Q: The target is pyrimidine/purine nucleoside phosphorylase: MLKHNSYFNGSVQSVGFERHGRRQTVGVIDAGEFHFSTEAPERMTVVAGELAVRFDGSQEWRAYPAGTSFEVAGKSGFDVKAAHPTGYLCEFL

The starting nanobody, numbered sequentially like the target, is: QLQLVESGGGLVQAGGSMRLSCAASRNGSINAMGWHRQAPGKQRELVAKINGEDTDYADSVKGRFTISRDNTKNTVYLQMNSLKVEDTAVYYCAAEHGQSGTLYWGQGTQVTVSS

The predicted pose of the binder on its target:
């Protein structure tokens, strides 16, 4: 079953689904800056565009262009900056 | 951890109005927000839910209750008009948090409608 999600007053939108027994979401982050909080560990893959990411507990911003991934621990979070709408895949670990 | 704080409950006369508020402690990744209620001896039931611009209401409150959301304050409101004695319940704020959609609940606020 597909589940629509909307965050940050509509600036981030995604669709959740299950594939091969794994929960996943595919979404788009509009241009802007946002803070994502995690419950379970997640792997984020940028599929179109680029994100600058700063993990909770760090002051460093790292760039993730399309085709790259990063992992975030559960019960944690990260900041993102997108200069333009950016597509992503989120997998729950 | 997300915390939800309800306010606005209390005692009101039948036919009256009341507004409930629920503020989330952080602006993190919050998807749907809404209100459920549990009357004495009954199961907790959905009252109203808002997700982006989509709203959903229990049949028993349609036309009388209105849910709204101020995303700049991460706050959801429930405007309750034409209140009836059967609306008496503990009202709980709920929010879906994170990309996983984990459901968080407030502590609840008592609404009592007297005739």
């Amino acid at each position: 079953m597909l589940k629509h999600n909307s965050y940050f007053n509509g600036s981030v939108q995604s669709v959740g689904f299950e594939r091969h027994g794994r929960r996943q979401t595919v979404g788009v982050i509009d241009a802007g800056e946002f803070h994502f909080s995690t419950e379970a560990p997640e792997r984020m893959t940028v599929v179109a565009g680029e994100l600058a990411v700063r993990f909770d507990g760090s002051q460093e911003w790292r760039a993730y262009p399309a085709g790259t991934s990063f992992e975030v621990a559960g019960k944690s979070g990260f900041d993102v900056k997108a200069a333009h709408p950016t597509g992503y895949l989120c997998e729950f670990l | 951890q997300l915390q939800l704080v309800e306010s606005g409950g209390g005692l009101v006369q039948a036919g009256g109005s009341m507004r409930l508020s629920c503020a989330a402690s952080r602006n993190g990744s919050i998807n749907a927000m809404g209100w459920h209620r549990q009357a004495p001896g009954k199961q907790r039931e959905l009252v109203a839910k808002i997700n982006g611009e989509d709203t959903d209401y229990a049949d028993s409150v349609k036309g009388r209750f209105t849910i709204s959301r101020d995303n700049t304050k991460n706050t959801v409101y429930l405007q309750m008009n034409s209140l009836k004695v059967e609306d008496t319940a503990v009202y709980y704020c709920a929010a879906e948090h994170g990309q996983s959609g984990t459901l968080y609940w407030g502590q609840g606020t008592q609404v009592t409608v007297s005739s």

A: Every structure and binding outcome here is computed, with nothing measured in an assay.

Q: Should I expect p.Gly98Met, in CDR3, to boost binding?

A: No, expect a steep decline. Gly98 makes a backbone hydrogen bond to target Tyr7, whereas the mutant has no reliable pose. There may be no room for a long side chain.

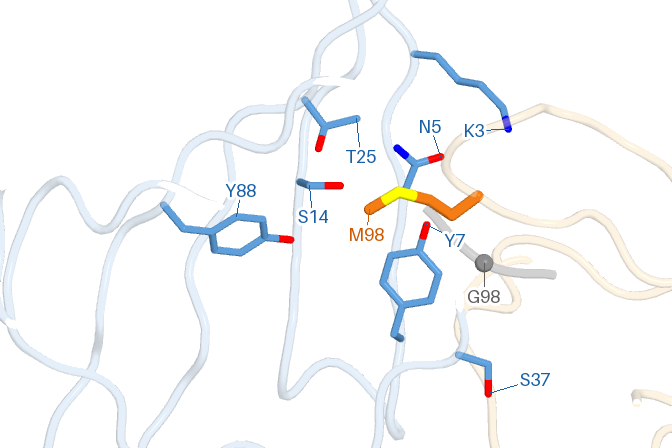
The p.Gly98Met mutant is overlaid on the baseline pose, with the old residue gray, the new orange, and target residues including Tyr7 and Tyr88 blue. Each close-up shows one of several predicted models, with close polar atoms joined by dashes; the text goes by what most predictions agree on, which may be fewer bonds.

Q: Would the CDR1 mutant p.Ile30Met be preferred over the baseline?

A: No, the baseline is predicted to bind far better. Ile30 only grazes target Ser6 and Tyr7, so contacts don't explain why the pose becomes uncertain. Isoleucine may support the loop's shape.

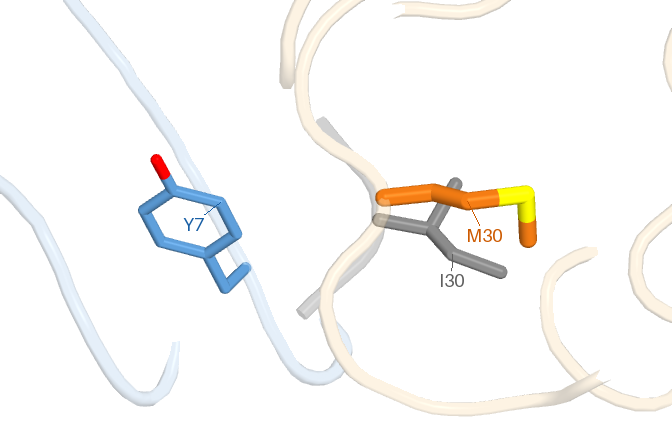
The p.Ile30Met replacement appears beside target Tyr7.

Q: Would p.Ser100Trp, in CDR3, be a step backward?

A: No, the prediction is more like standing still. Serine touches target Phe92 and bonds through its backbone to Arg23. Tryptophan loses that bond but spreads over the target's Gly16, Phe17, Glu18, Arg23 and Phe92. The extra contact brings no clear benefit, so serine stays.

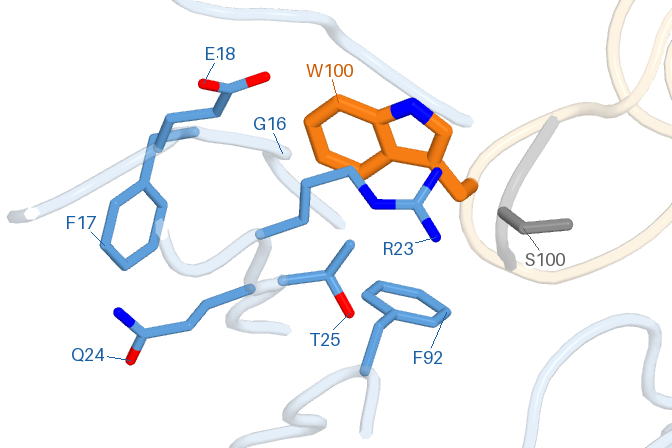
The p.Ser100Trp replacement is shown with target Phe17, Arg23 and Phe92.

Q: Is p.Ser29Ala, in CDR1, likely to strengthen binding?

A: No, expect a decline. Ser29 rests against target Tyr7 and hydrogen-bonds to the backbone of target Ser37. Alanine lacks the hydroxyl, which may be why the mutant can't be placed with confidence.

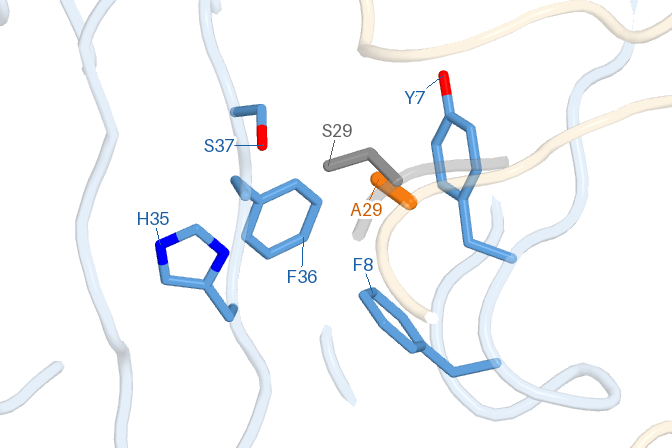
Target Tyr7, Phe36 and Ser37 accompany p.Ser29Ala.

Q: Would p.Ser29Gly with p.Ser100Tyr engage the target better than the baseline?

A: No, predicted binding strongly favors the baseline. Its serines bond to target Ser37 and Arg23, while the mutant finds no convincing pose. Losing the Ser29 hydroxyl could matter again, but neither replacement is isolated.

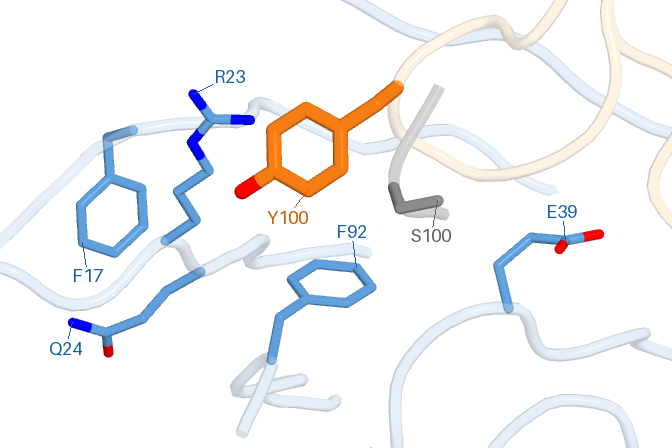
The p.Ser100Tyr replacement is drawn near target Phe17, Arg23 and Phe92.

Q: Would p.Glu96Gln plus p.Gln99Trp, both in CDR3, set the binder back?

A: Yes, modelled binding worsens sharply, leaving no dependable pose. Glu96 forms a salt bridge with target Lys3, which neutral glutamine cannot do, and Gln99 hydrogen-bonds to target Glu42 and Tyr88. Either change could be responsible.

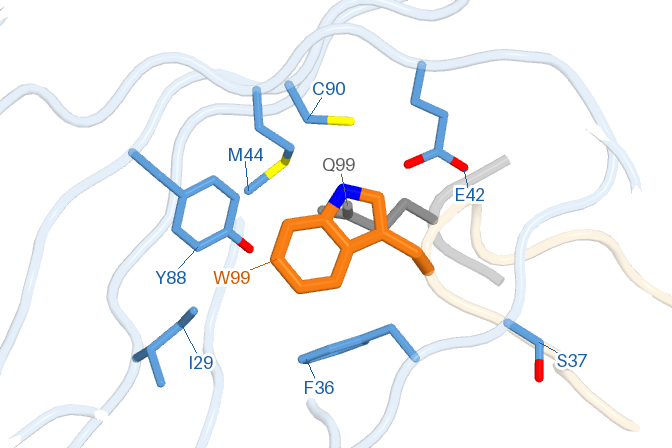
The p.Gln99Trp replacement appears among target Phe36, Glu42 and Tyr88.

Q: Should I expect a boost from p.Asn31Leu, in CDR1?

A: Yes, a boost is likely, and this becomes the baseline. Leucine gives up asparagine's hydrogen bonds to target Asn5 and Ser6 but still lies against Asn5 and Tyr7. Binder Asn51 gains a bond to the Ser6 backbone, and binder Gln99 takes over from Gly98 in bonding to Tyr7. The benefit may come from these neighbors settling differently.

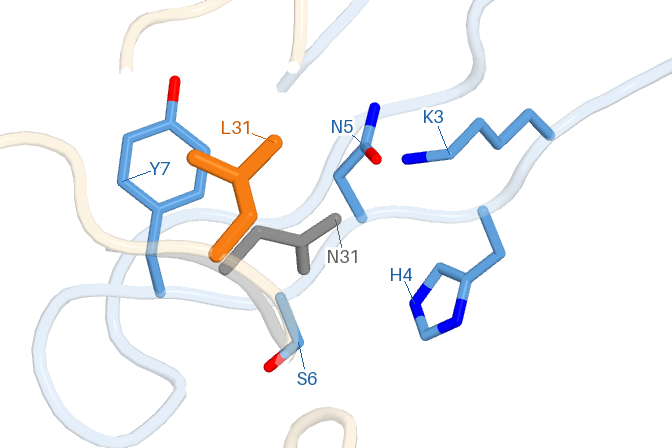
Target Asn5, Ser6 and Tyr7 are shown around p.Asn31Leu.

Q: Would the CDR2 mutant p.Asn51Glu be preferred over this baseline?

A: No, the baseline is expected to bind much better. Asn51 hydrogen-bonds to the target backbone at His4 and Ser6. Glutamate is longer and its charged side chain cannot donate a hydrogen bond, plausibly explaining the mutant's uncertain placement.

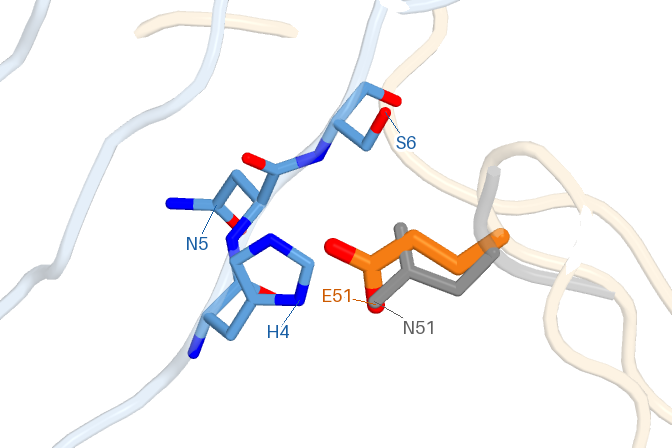
The p.Asn51Glu mutant is overlaid on the baseline pose beside target His4, Asn5 and Ser6.

Q: Would p.Gln99Trp alone be a step backward?

A: Yes, predicted binding worsens greatly. Gln99 nestles against target Phe36, Cys90 and Phe92 while bonding to Tyr7, Glu42 and Tyr88. Tryptophan yields no trustworthy pose, suggesting that this pocket needs a slim side chain with a polar tip.

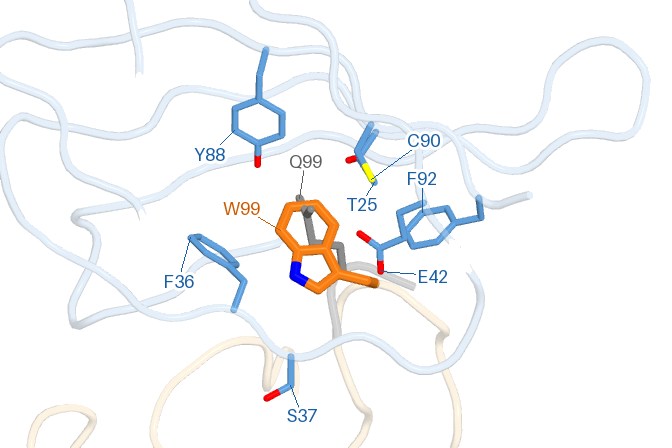
The p.Gln99Trp replacement is drawn with target Glu42, Tyr88, Cys90 and Phe92.

Q: Should p.His97Tyr with p.Ser100Gly, both in CDR3, improve binding?

A: No, expect a large decline. Tyrosine keeps histidine's bond to target Ser37 but loses Glu39, which binder Thr102 also stops touching. Glycine retains the backbone bond to target Arg23 but no longer reaches Phe92. Both losses may contribute.

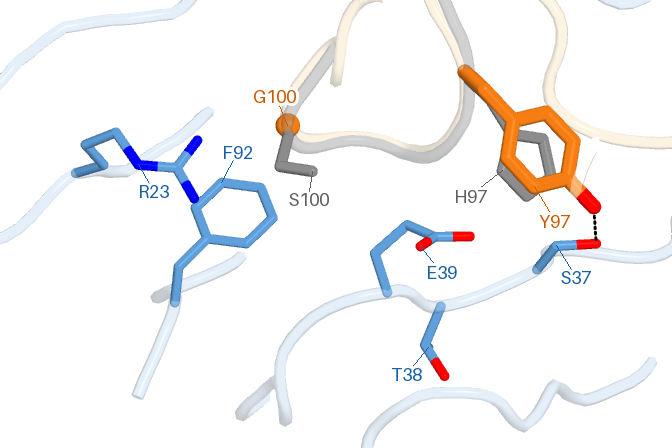
Target Arg23, Ser37, Glu39 and Phe92 accompany p.His97Tyr and p.Ser100Gly.

Q: Would a mutant with p.Ser29Arg and p.Gly98Ala be preferred?

A: No, the baseline is far ahead in predicted binding. Ser29 bonds to the backbone of target Ser37, and Gly98 just brushes target Ser37 and Glu39. The mutant's pose is unresolved, perhaps because one or both larger residues crowd this stretch.

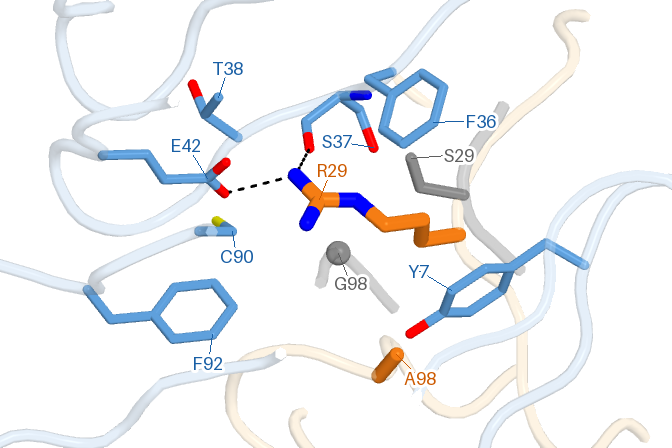
The p.Ser29Arg and p.Gly98Ala replacements appear with target Tyr7, Phe36 and Ser37.

Q: Would p.Ser100Gln with p.Thr102Lys, in CDR3, be a step backward?

A: No, a predicted step forward, and both join the baseline. Gln100 keeps contact with target Phe92, reaches Glu39, and bonds to the Ala40 backbone in place of Arg23. Lys102 lies against target Glu39 as threonine does and adds a salt bridge, though it nears the like-charged target Lys75. Longer reach and complementary charge may both help, but their shares can't be separated.

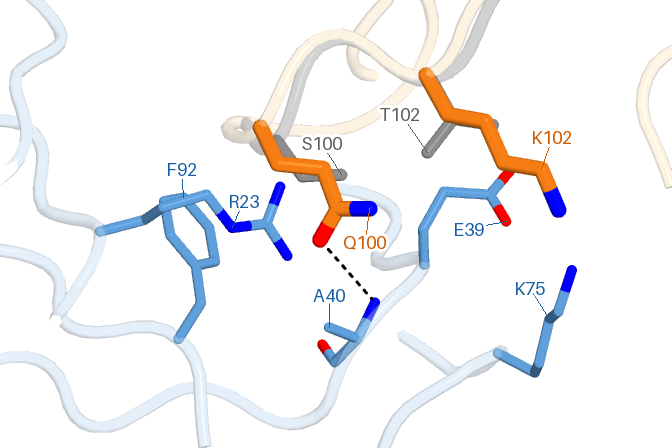
Target Glu39, Ala40, Lys75 and Phe92 are shown around p.Ser100Gln and p.Thr102Lys.

Q: Should I expect p.Leu31Tyr with p.Gln100Arg to boost binding?

A: No, expect a sharp drop. Leu31 touches target Asn5 and Tyr7, and Gln100 bonds to target Ala40. With no credible pose for the mutant, the contacts can't say which replacement is at fault.

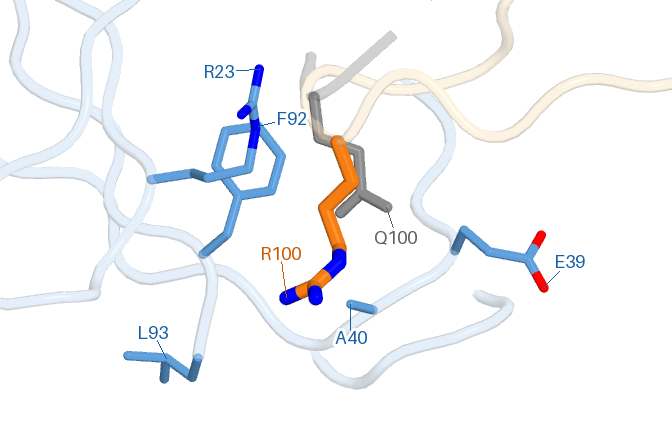
The p.Gln100Arg replacement appears near target Arg23, Glu39, Ala40 and Phe92.

Q: Would pairing p.Leu31Tyr with p.Lys102Gln beat the baseline?

A: No, the baseline is modelled to bind far better. Glutamine removes the charge that pairs with target Glu39, and the pose is again uncertain. Tyrosine is common to both mutants, so its bulk beside target Asn5 and Tyr7 is a suspect, though unproven.

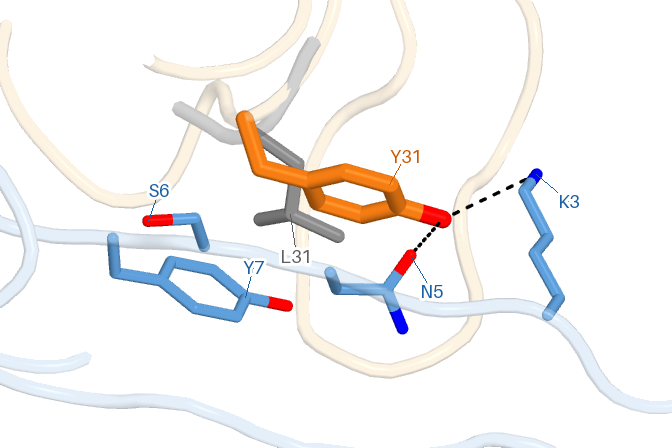
The p.Leu31Tyr replacement is drawn beside target Asn5, Ser6 and Tyr7.

Q: Would p.Ile30Tyr set the binder back?

A: Yes, predicted binding worsens. Either residue merely skims target Tyr7, but binder Asn51 loses its bonds to target His4 and Ser6, even as binder Ser29 gains contacts. That suggests an indirect effect through loop shape.

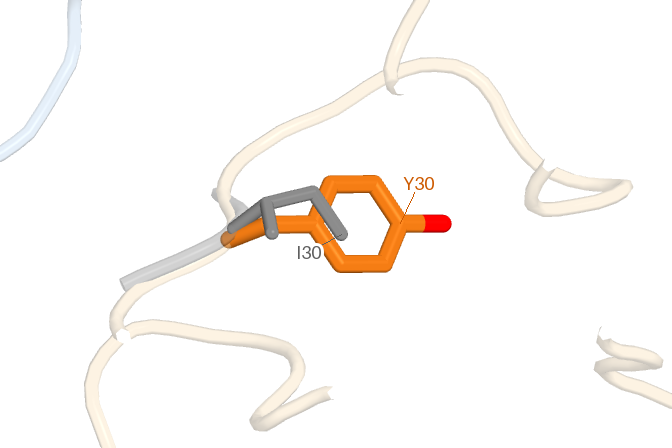
The p.Ile30Tyr replacement is shown with no target residue close enough to draw.

Q: Is p.Leu31Gly likely to strengthen binding?

A: Yes, a boost is likely, and glycine enters the baseline. Leucine's packing against target Asn5 and Tyr7 goes, yet binder Ser29 gains contact with target Phe8 and a bond to Ser37. Binder Gly98 regains the Tyr7 bond from Gln99, while Asn51 lets go of target Ser6. Removing the side chain may let the loops seat better.

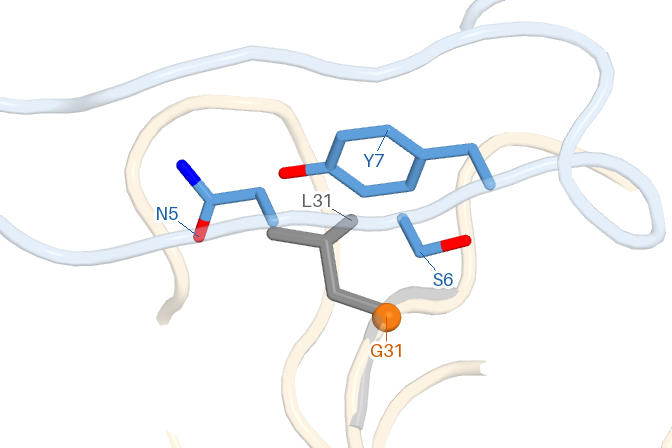
Target Asn5, Ser6 and Tyr7 accompany p.Leu31Gly.

Q: Would the p.Ser29Leu mutant be preferred over that baseline?

A: No, neither is predicted to bind better, so serine stays. Both lie against target Tyr7, Phe8 and Phe36 and bond through their backbone to Ser37. Leucine's larger nonpolar surface may offset the loss of the hydroxyl's bonds.

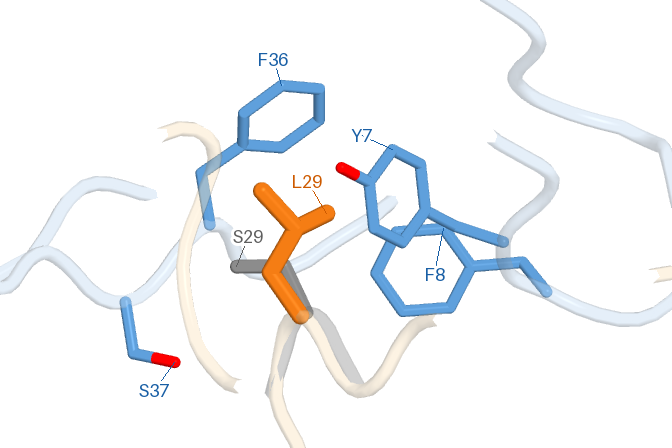
The p.Ser29Leu replacement appears with target Tyr7, Phe8, Phe36 and Ser37.

Q: Which design is best overall?

A: The one carrying p.Asn31Gly, p.Ser100Gln and p.Thr102Lys, predicted to bind far better than the start: QLQLVESGGGLVQAGGSMRLSCAASRNGSIGAMGWHRQAPGKQRELVAKINGEDTDYADSVKGRFTISRDNTKNTVYLQMNSLKVEDTAVYYCAAEHGQQGKLYWGQGTQVTVSS

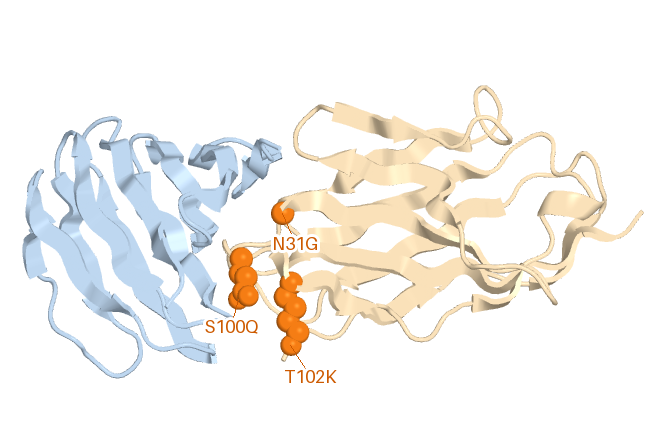
The final complex shows the target in pale blue and the binder in pale orange, with the changed positions as orange spheres.

Q: What does this target want from a binder?

A: The predictions favor an interface centered on CDR3, with a slim, polar Gln99 reaching target Glu42 and Tyr88, and glycine before it. Binder His97, Lys102 and Tyr104 gather around target Glu39, although the lysine's salt bridge is absent from the final model. Gln100, favored together with Lys102, spans target Arg23, Ala40 and Phe92. Farther out, acidic Glu96 pairs with target Lys3, Asn51 bonds to the backbone of target His4, and framework Asn71 bonds to target Asn9.

In CDR1, they favor isoleucine at 30, glycine at 31, and either a hydrogen-bonding serine or a well-packed leucine at 29. They argue against alanine at 29, methionine or tyrosine at 30, glutamate at 51, methionine at 98 and tryptophan at 99, with more tentative evidence against tyrosine at 31 or 97.